Target, an ABM domain-containing protein from Actinomycetota: MSVVVVAVLTPKPDRRGEVRAALVEAVEATHHEPGCELYSLNENDGAFVFVERWASREALDAHLAGPVLKKLGAVFADAVVDSNVQILSPVAAGDPAKSSV

Starting nanobody: EVQLLESGGGEVQPGGSLRLSCAASGFTFSDYDMSWYRQAPGKQREWVSTITKGGTTYYAESVKGRFTISRDNAKNTLYLQMSSLRAEDTAVYYCAKFDLDIDGGRDTQLFPDYWGQGTLVTVKP

Backbone model:
Amino acid sequence: MSVVVVAVLTPKPDRRGEVRAALVEAVEATHHEPGCELYSLNENDGAFVFVERWASREALDAHLAGPVLKKLGAVFADAVVDSNVQILSPVAAGDPAKSSV
Amino acid sequence: EVQLLESGGGEVQPGGSLRLSCAASGFTFSDYDMSWYRQAPGKQREWVSTITKGGTTYYAESVKGRFTISRDNAKNTLYLQMSSLRAEDTAVYYCAKFDLDIDGGRDTQLFPDYWGQGTLVTVKP
Repeated sequence: MSVVVVAVLTPKPDRRGEVRAALVEAVEATHHEPGCELYSLNENDGAFVFVERWASREALDAHLAGPVLKKLGAVFADAVVDSNVQILSPVAAGDPAKSSV
Repeated sequence: EVQLLESGGGEVQPGGSLRLSCAASGFTFSDYDMSWYRQAPGKQREWVSTITKGGTTYYAESVKGRFTISRDNAKNTLYLQMSSLRAEDTAVYYCAKFDLDIDGGRDTQLFPDYWGQGTLVTVKP
């Protein structure tokens, strides 16, 4: 059963560029991880937002414990003021081509 | 309140060994992944190693094969055994706790939420 994740990161305004660069590098690395079906970085003026799909909860758990996120932790500790992570189950509704992440 | 206290740092010759300790209090130690980070003079803090609550270990490429992370849940203590030390290992070493709620929600953090004061490791040139 696939798992959907939405993660919102709020950088310090004066550290936004540094955070963005680190997140781009993490995207490239994460696309090579087993079970990563989608790892999409998005942004607005105040936040970065990941939309993710993982083949299984086990694949997500390996990602969360793994080196990519731990390396990001060094940057985030000084440069990110808040994060919120939602781990979600897809709801089957309507046209699958329009309702799936 | 969460407290993390590192110790065991010191001065050592190249090729030497040190064992770092991190005494933890204020939380249920066995429920959390724990990590070591380091910061060399003039550099950004970098990740060194992580041990999960289940005992799985991960290492940065620069230390793999030379450092061993371990934990003693009965003593609420995290360890880093360092061997074959090199000048580039000179840094302040920090113990770090992640607050990851695997069910998600407001309290889930993707970065360490608590750090120790650090312990200095100096490897002489």

The site comprised a mostly helical stretch of the target, Leu64 to Asp78, and a neighbouring strand, Ser83 to Ile87. The nanobody's framework and CDR2 lay against the helical part, while CDR3 reached across to the strand. Numbering is sequential along each chain, not by an antibody scheme. All structures and outcomes here were computed, and none was measured.

The first mutant changed Thr108 to Ser and Leu110 to Phe in CDR3. Both original residues touched target Val85, and the leucine also met Leu9 and Phe76. Predicted affinity stayed about the same. The phenylalanine reached target Leu9, Phe50, Leu69 and Phe76, but the serine only grazed Ser83, which lost its hydrogen bond to binder Gln109. Gains and losses may have cancelled, and the starting sequence remained the working design.

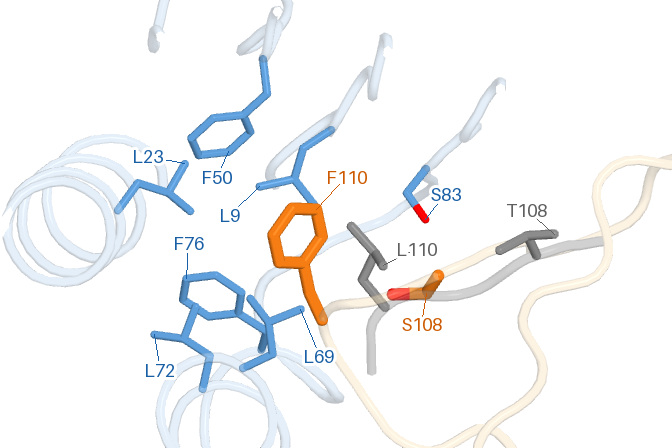
Thr108 to Ser and Leu110 to Phe near target Leu9, Phe76 and Ser83, with old side chains gray, new ones orange and target residues blue. Each close-up shows one of several predicted models, with close polar atoms joined by dashes; the text goes by what most predictions agree on, which may be fewer bonds.

Gly104 to Gln was paired with Phe111 to Asn, also in CDR3. The glycine had brushed target Ile87, and the phenylalanine lay against Gly73, Phe76 and Val80. Predicted affinity decreased. The complex could not be modelled reliably, leaving the cause unresolved.

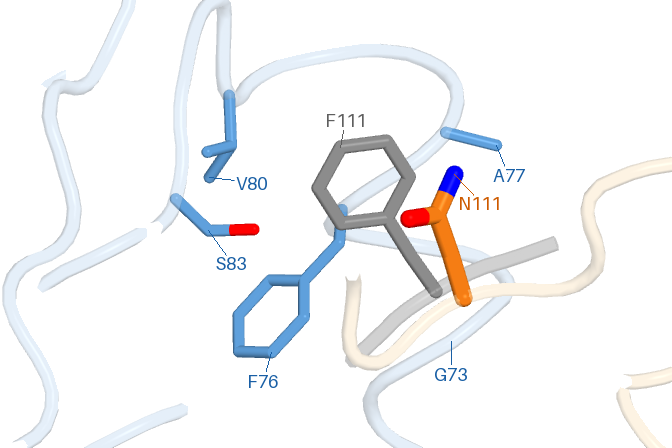
Phe111 to Asn near target Gly73, Phe76 and Val80.

In CDR2, Thr50, which rested against target Lys70, was changed to Trp. This brought a large decrease in predicted affinity. No dependable structure emerged, but an indole may be too bulky beside a lysine already surrounded by binder residues.

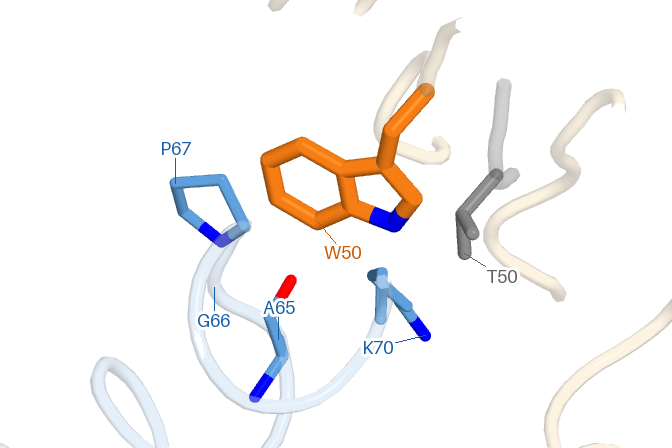
Thr50 to Trp near target Pro67 and Lys70.

Asp33 to Val altered a CDR1 residue in light contact with target Ala65 and Lys70. Predicted affinity went down, and the binder's placement was uncertain. Removing a negative charge near the lysine was a plausible cause.

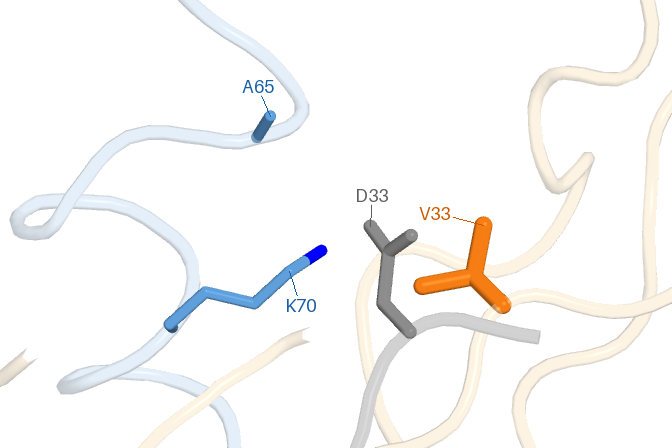
Asp33 to Val beside target Ala65 and Lys70.

The next mutant combined Tyr58 to His in CDR2 with Phe111 to Gln. The tyrosine had touched target Ala65, and the phenylalanine Gly73, Phe76 and Val80. Predicted affinity decreased sharply. With two replacements and no trustworthy model, neither could be singled out.

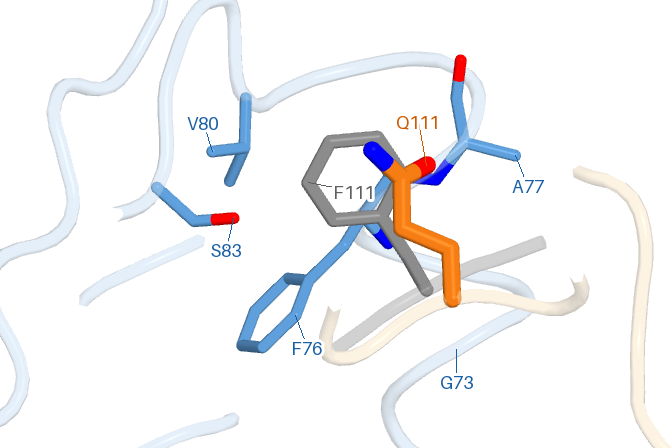
Phe111 to Gln near target Gly73, Phe76 and Val80.

Phe98 to Trp enlarged a CDR3 ring that leaned on target Lys70. Predicted affinity increased, and this mutant became the working design. The tryptophan covered target Leu69 and Gly73 as well as Lys70. Elsewhere, binder Asp33 gained a salt bridge to target Lys70, binder Asp103 gained one to Arg57, and binder Leu100 met Leu69. The broader ring probably seated the nanobody more closely against the helix.

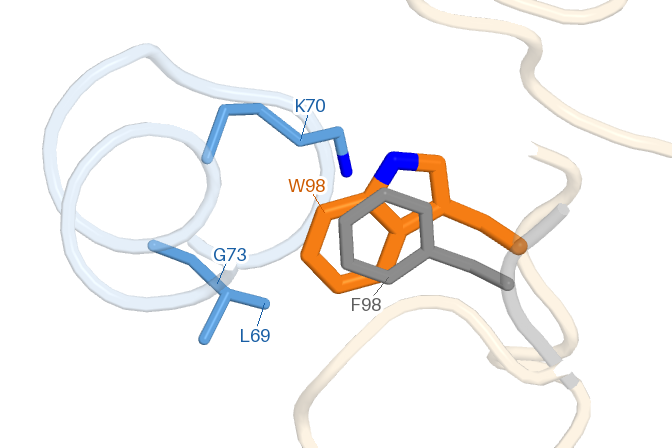
Phe98 to Trp against target Leu69, Lys70 and Gly73.

With Trp98 in place, Phe111 to Gln was tried alone. The phenylalanine now touched target Gly73, Phe76, Ala77 and Val80. The increase in predicted affinity was large, and the replacement was kept. Glutamine stayed against target Phe76 and Ala77 and hydrogen-bonded to the Phe76 backbone, although binder Asp103 lost its salt bridge. A long polar side chain seemed to suit the accessible backbone here. That cast suspicion on His58 in the earlier pair, though that mutant also lacked Trp98.

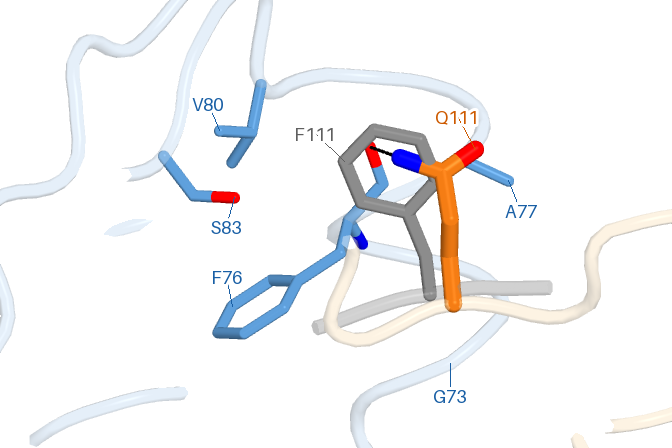
Phe111 to Gln beside target Phe76 and Ala77.

Asp33, now salt-bridged to target Lys70, was changed to Ser. Predicted affinity fell steeply. Serine hardly reached the lysine, and binder Trp98, Leu100 and Ile102 also lost contacts. A short, neutral hydroxyl apparently could not stand in for the carboxylate.

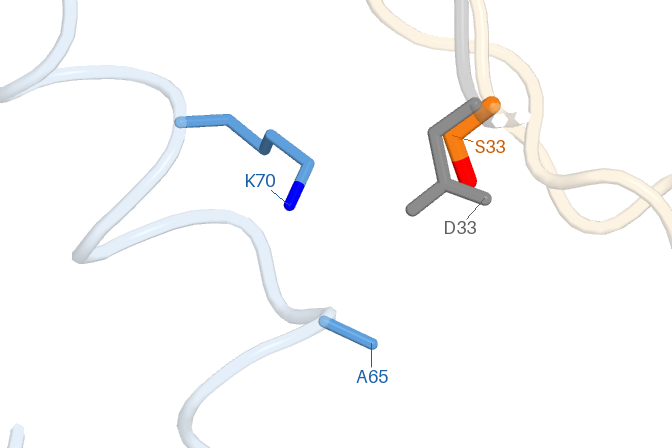
Asp33 to Ser beside target Ala65 and Lys70.

Gly105 to Ile and Pro112 to Leu came together in CDR3. The glycine's backbone had hydrogen-bonded to target Asn84 and Val85, while the proline sat on Gly73. A large decrease in predicted affinity followed, with no reliable binding geometry. Glycine permits unusual backbone angles and proline restricts them, so either replacement might have distorted the loop.

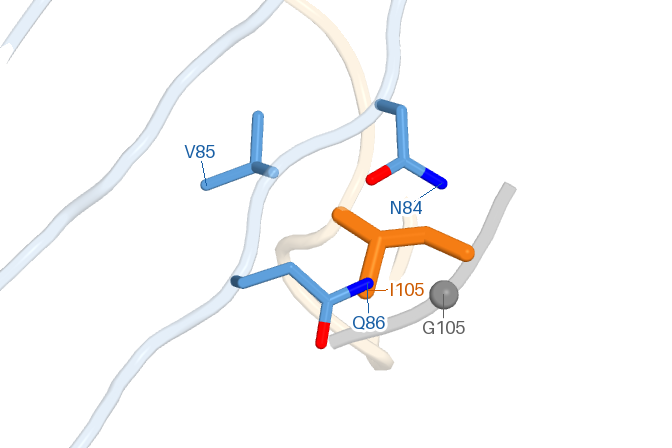
Gly105 to Ile, laid onto the working design's pose, near target Asn84, Val85 and Gln86.

Another mutant carried Tyr58 to Met and, in CDR3, Asp107 to Ser. The tyrosine lay over target Gly66 and Pro67, and the aspartate was near the like charge of target Asp82. Predicted affinity was essentially unchanged, so neither was kept. Methionine preserved the tyrosine's contacts, while serine found no steady partner. Removing the charge repulsion seemed to offer little, at least in this pairing.

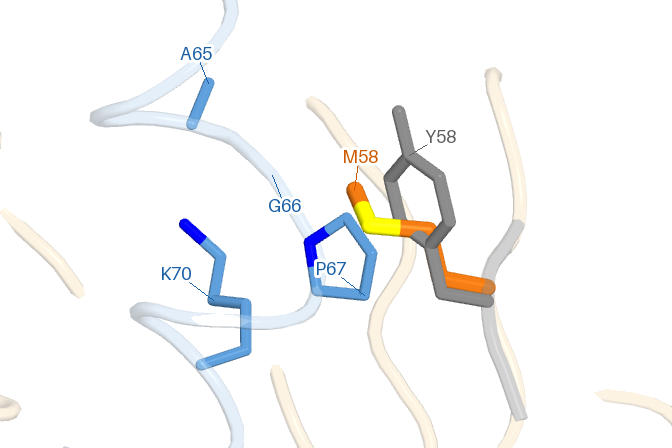
Tyr58 to Met over target Gly66 and Pro67.

Leu110 to Phe was then made alone, where the leucine touched target Leu69, Phe76 and Val85. Predicted affinity decreased. The ring kept those partners and added target Ala7 and Leu9, but binder Leu100 and Thr108 lost contacts, and binder Ile102 lost its hydrogen bond to Arg57. Fitting the larger ring may have displaced the rest of CDR3.

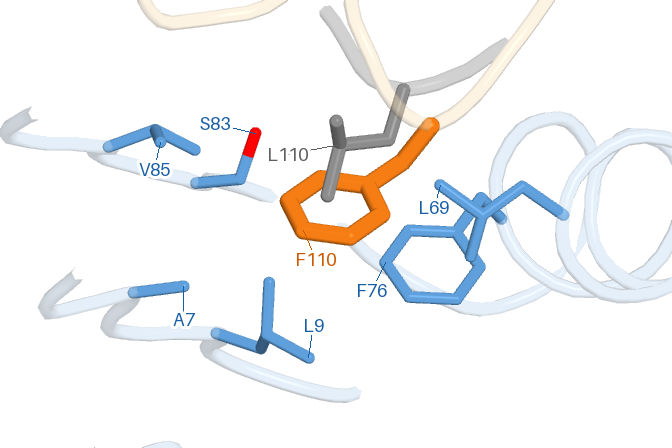
Leu110 to Phe among target Leu9, Leu69, Phe76 and Val85.

Asp107 to Ile was combined with Gln111 to Lys. The aspartate still sat near target Asp82, and the glutamine bonded to the backbone of target Phef76's residue, as before. Predicted affinity rose, and both replacements entered the working design. Isoleucine nestled against target Leu64, Val85 and Ile87, and backbone hydrogen bonds joined binder Ile107 to Val85 and binder Gly105 to Ile87. Lysine stayed against target Phe76 and Ala77 without the hydrogen bond. Closer pairing with the hydrophobic strand was a likely reason, though neither replacement was tested alone.

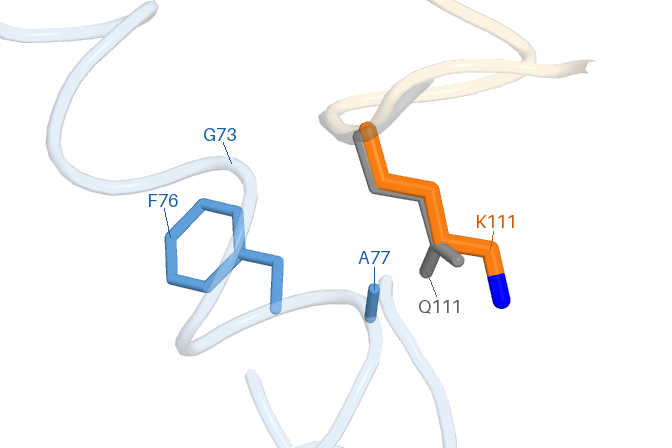
Gln111 to Lys beside target Phe76 and Ala77.

Asp33 to Ile put a hydrocarbon in place of the salt-bridge partner of target Lys70. Predicted affinity decreased greatly. Isoleucine touched target Ala65 instead, and framework residues Gln44 and Arg45 lost contacts. Together with the valine and serine results, this pointed to a need for negative charge at position 33.

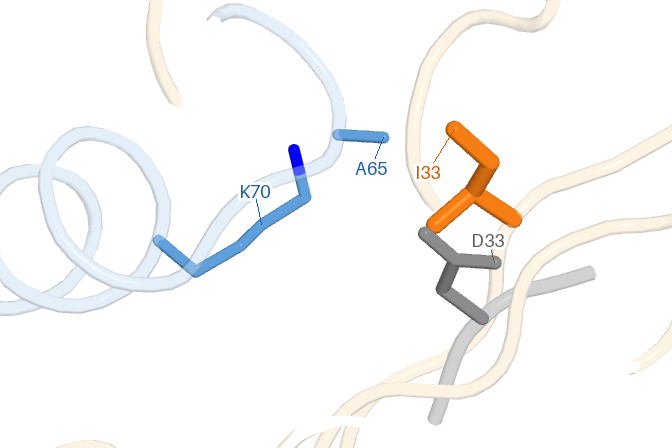
Asp33 to Ile beside target Ala65 and Lys70.

Binder Trp98, spanning target Leu69, Lys70 and Gly73, was changed to Gln. The mutant had far lower predicted affinity and could not be placed with confidence. Glutamine presumably lacked the broad surface needed to cover this part of the helix.

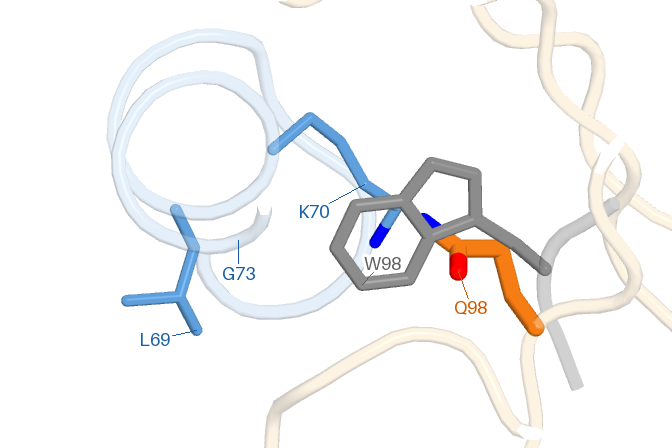
Trp98 to Gln near target Leu69, Lys70 and Gly73.

Leu110 to Met returned to the side chain lying among target Leu69, Phe76 and Val85. There was no appreciable change in predicted affinity, and leucine was retained. Methionine reached the same residues, suggesting that a flexible hydrophobic chain of similar size fitted about as well.

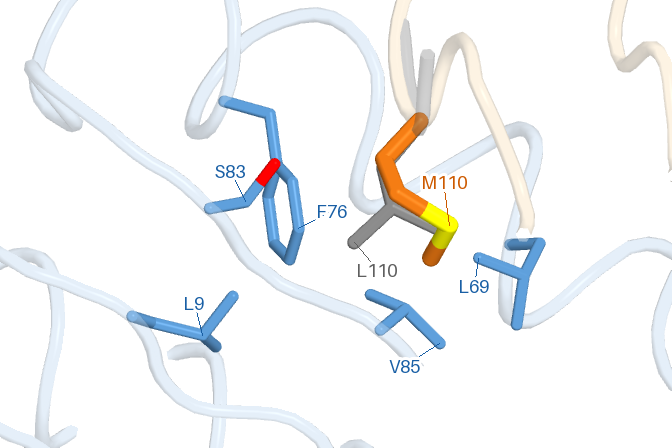
Leu110 to Met among target Leu69, Phe76 and Val85.

Thr50 to Trp was next paired with Ile107 to Phe. The threonine had touched target Lys70, and the isoleucine Leu64, Val85 and Ile87. Predicted affinity dropped heavily, and the modelled arrangement was unreliable. Trp50 had already been damaging alone, so the result said little about Phe107.

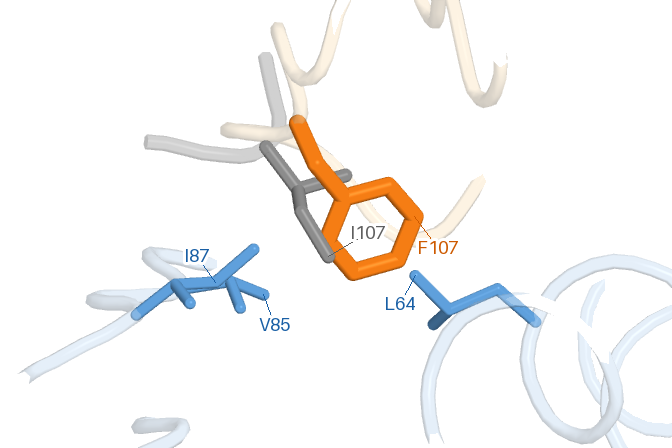
Ile107 to Phe near target Leu64, Val85 and Ile87.

Thr52 to Phe in CDR2 accompanied Leu100 to His in CDR3. The threonine had skimmed target Ala65, while the leucine pressed against Leu64 and Leu69. The result was a large decrease in predicted affinity. Phenylalanine met target Ala65 and Gly66, but histidine held no stable contact, and binder Trp98 lost touch with Leu69. Losing the leucine's hydrophobic contact was a plausible cause, though the new CDR2 ring may have contributed.

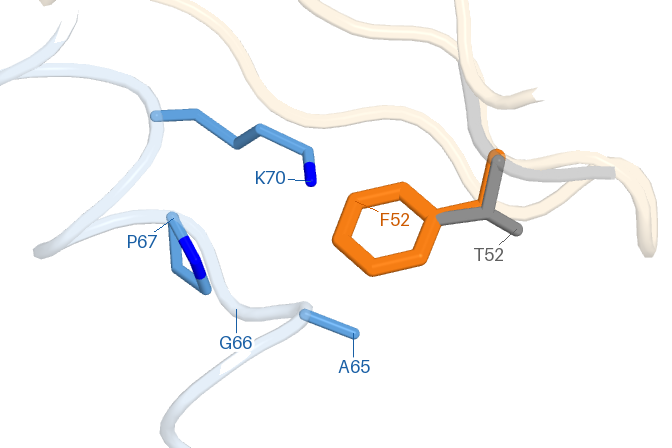
Thr52 to Phe near target Ala65 and Gly66.

Trp98 to Asn again removed the ring covering target Leu69, Lys70 and Gly73. Predicted affinity decreased sharply, with no credible model of the complex. As with glutamine, a small polar amide probably left too much of the helix uncovered.

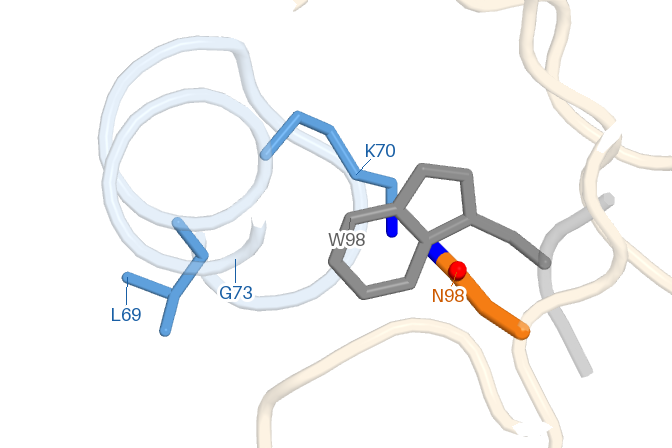
Trp98 to Asn near target Leu69, Lys70 and Gly73.

Arg106 to Lys changed a CDR3 residue in glancing contact with target Asn84, Val85 and Gln86. Predicted affinity held about level, and arginine stayed. Lysine likewise only brushed target Val85 and Gln86, so neither side chain appeared to contribute much.

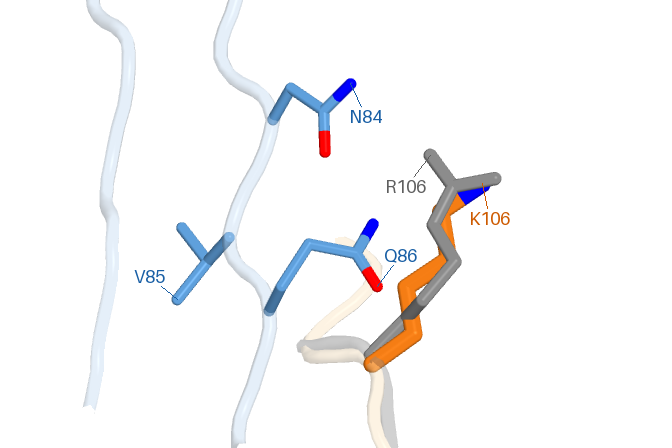
Arg106 to Lys along target Asn84, Val85 and Gln86.

The best design overall carried Phe98 to Trp, Asp107 to Ile and Phe111 to Lys. Its interface was modelled with confidence, and its predicted affinity was far above that of the start.

Final nanobody: EVQLLESGGGEVQPGGSLRLSCAASGFTFSDYDMSWYRQAPGKQREWVSTITKGGTTYYAESVKGRFTISRDNAKNTLYLQMSSLRAEDTAVYYCAKWDLDIDGGRITQLKPDYWGQGTLVTVKP

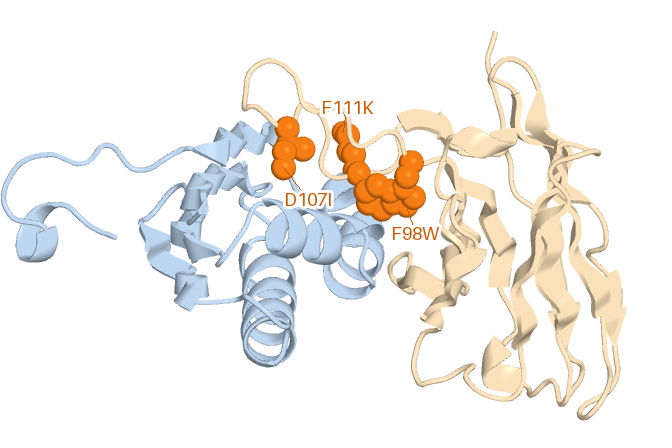
The final complex, with the target pale blue, the binder pale orange and side chains that differ from the start as orange spheres.

The predictions favored a binder that enclosed target Lys70, with a broad aromatic Trp98, a negatively charged Asp33 and a compact Thr50, supported by framework Tyr37 and Trp47. They also favored aliphatic side chains at binder positions 100, 107 and 110, covering target Leu64, Leu69, Phe76, Val85 and Ile87, while the backbones of binder Gly105 and Ile107 paired with the target strand. Position 110 accepted leucine or methionine, and position 111 did best with a long, polar-tipped glutamine or lysine beside target Phe76 and Ala77.

The predictions argued against a neutral residue at binder position 33, an amide at 98 and tryptophan at 50, and phenylalanine at 110 offered no benefit. Leu100, Gly105 and Pro112 also looked worth preserving, although that evidence came only from paired replacements.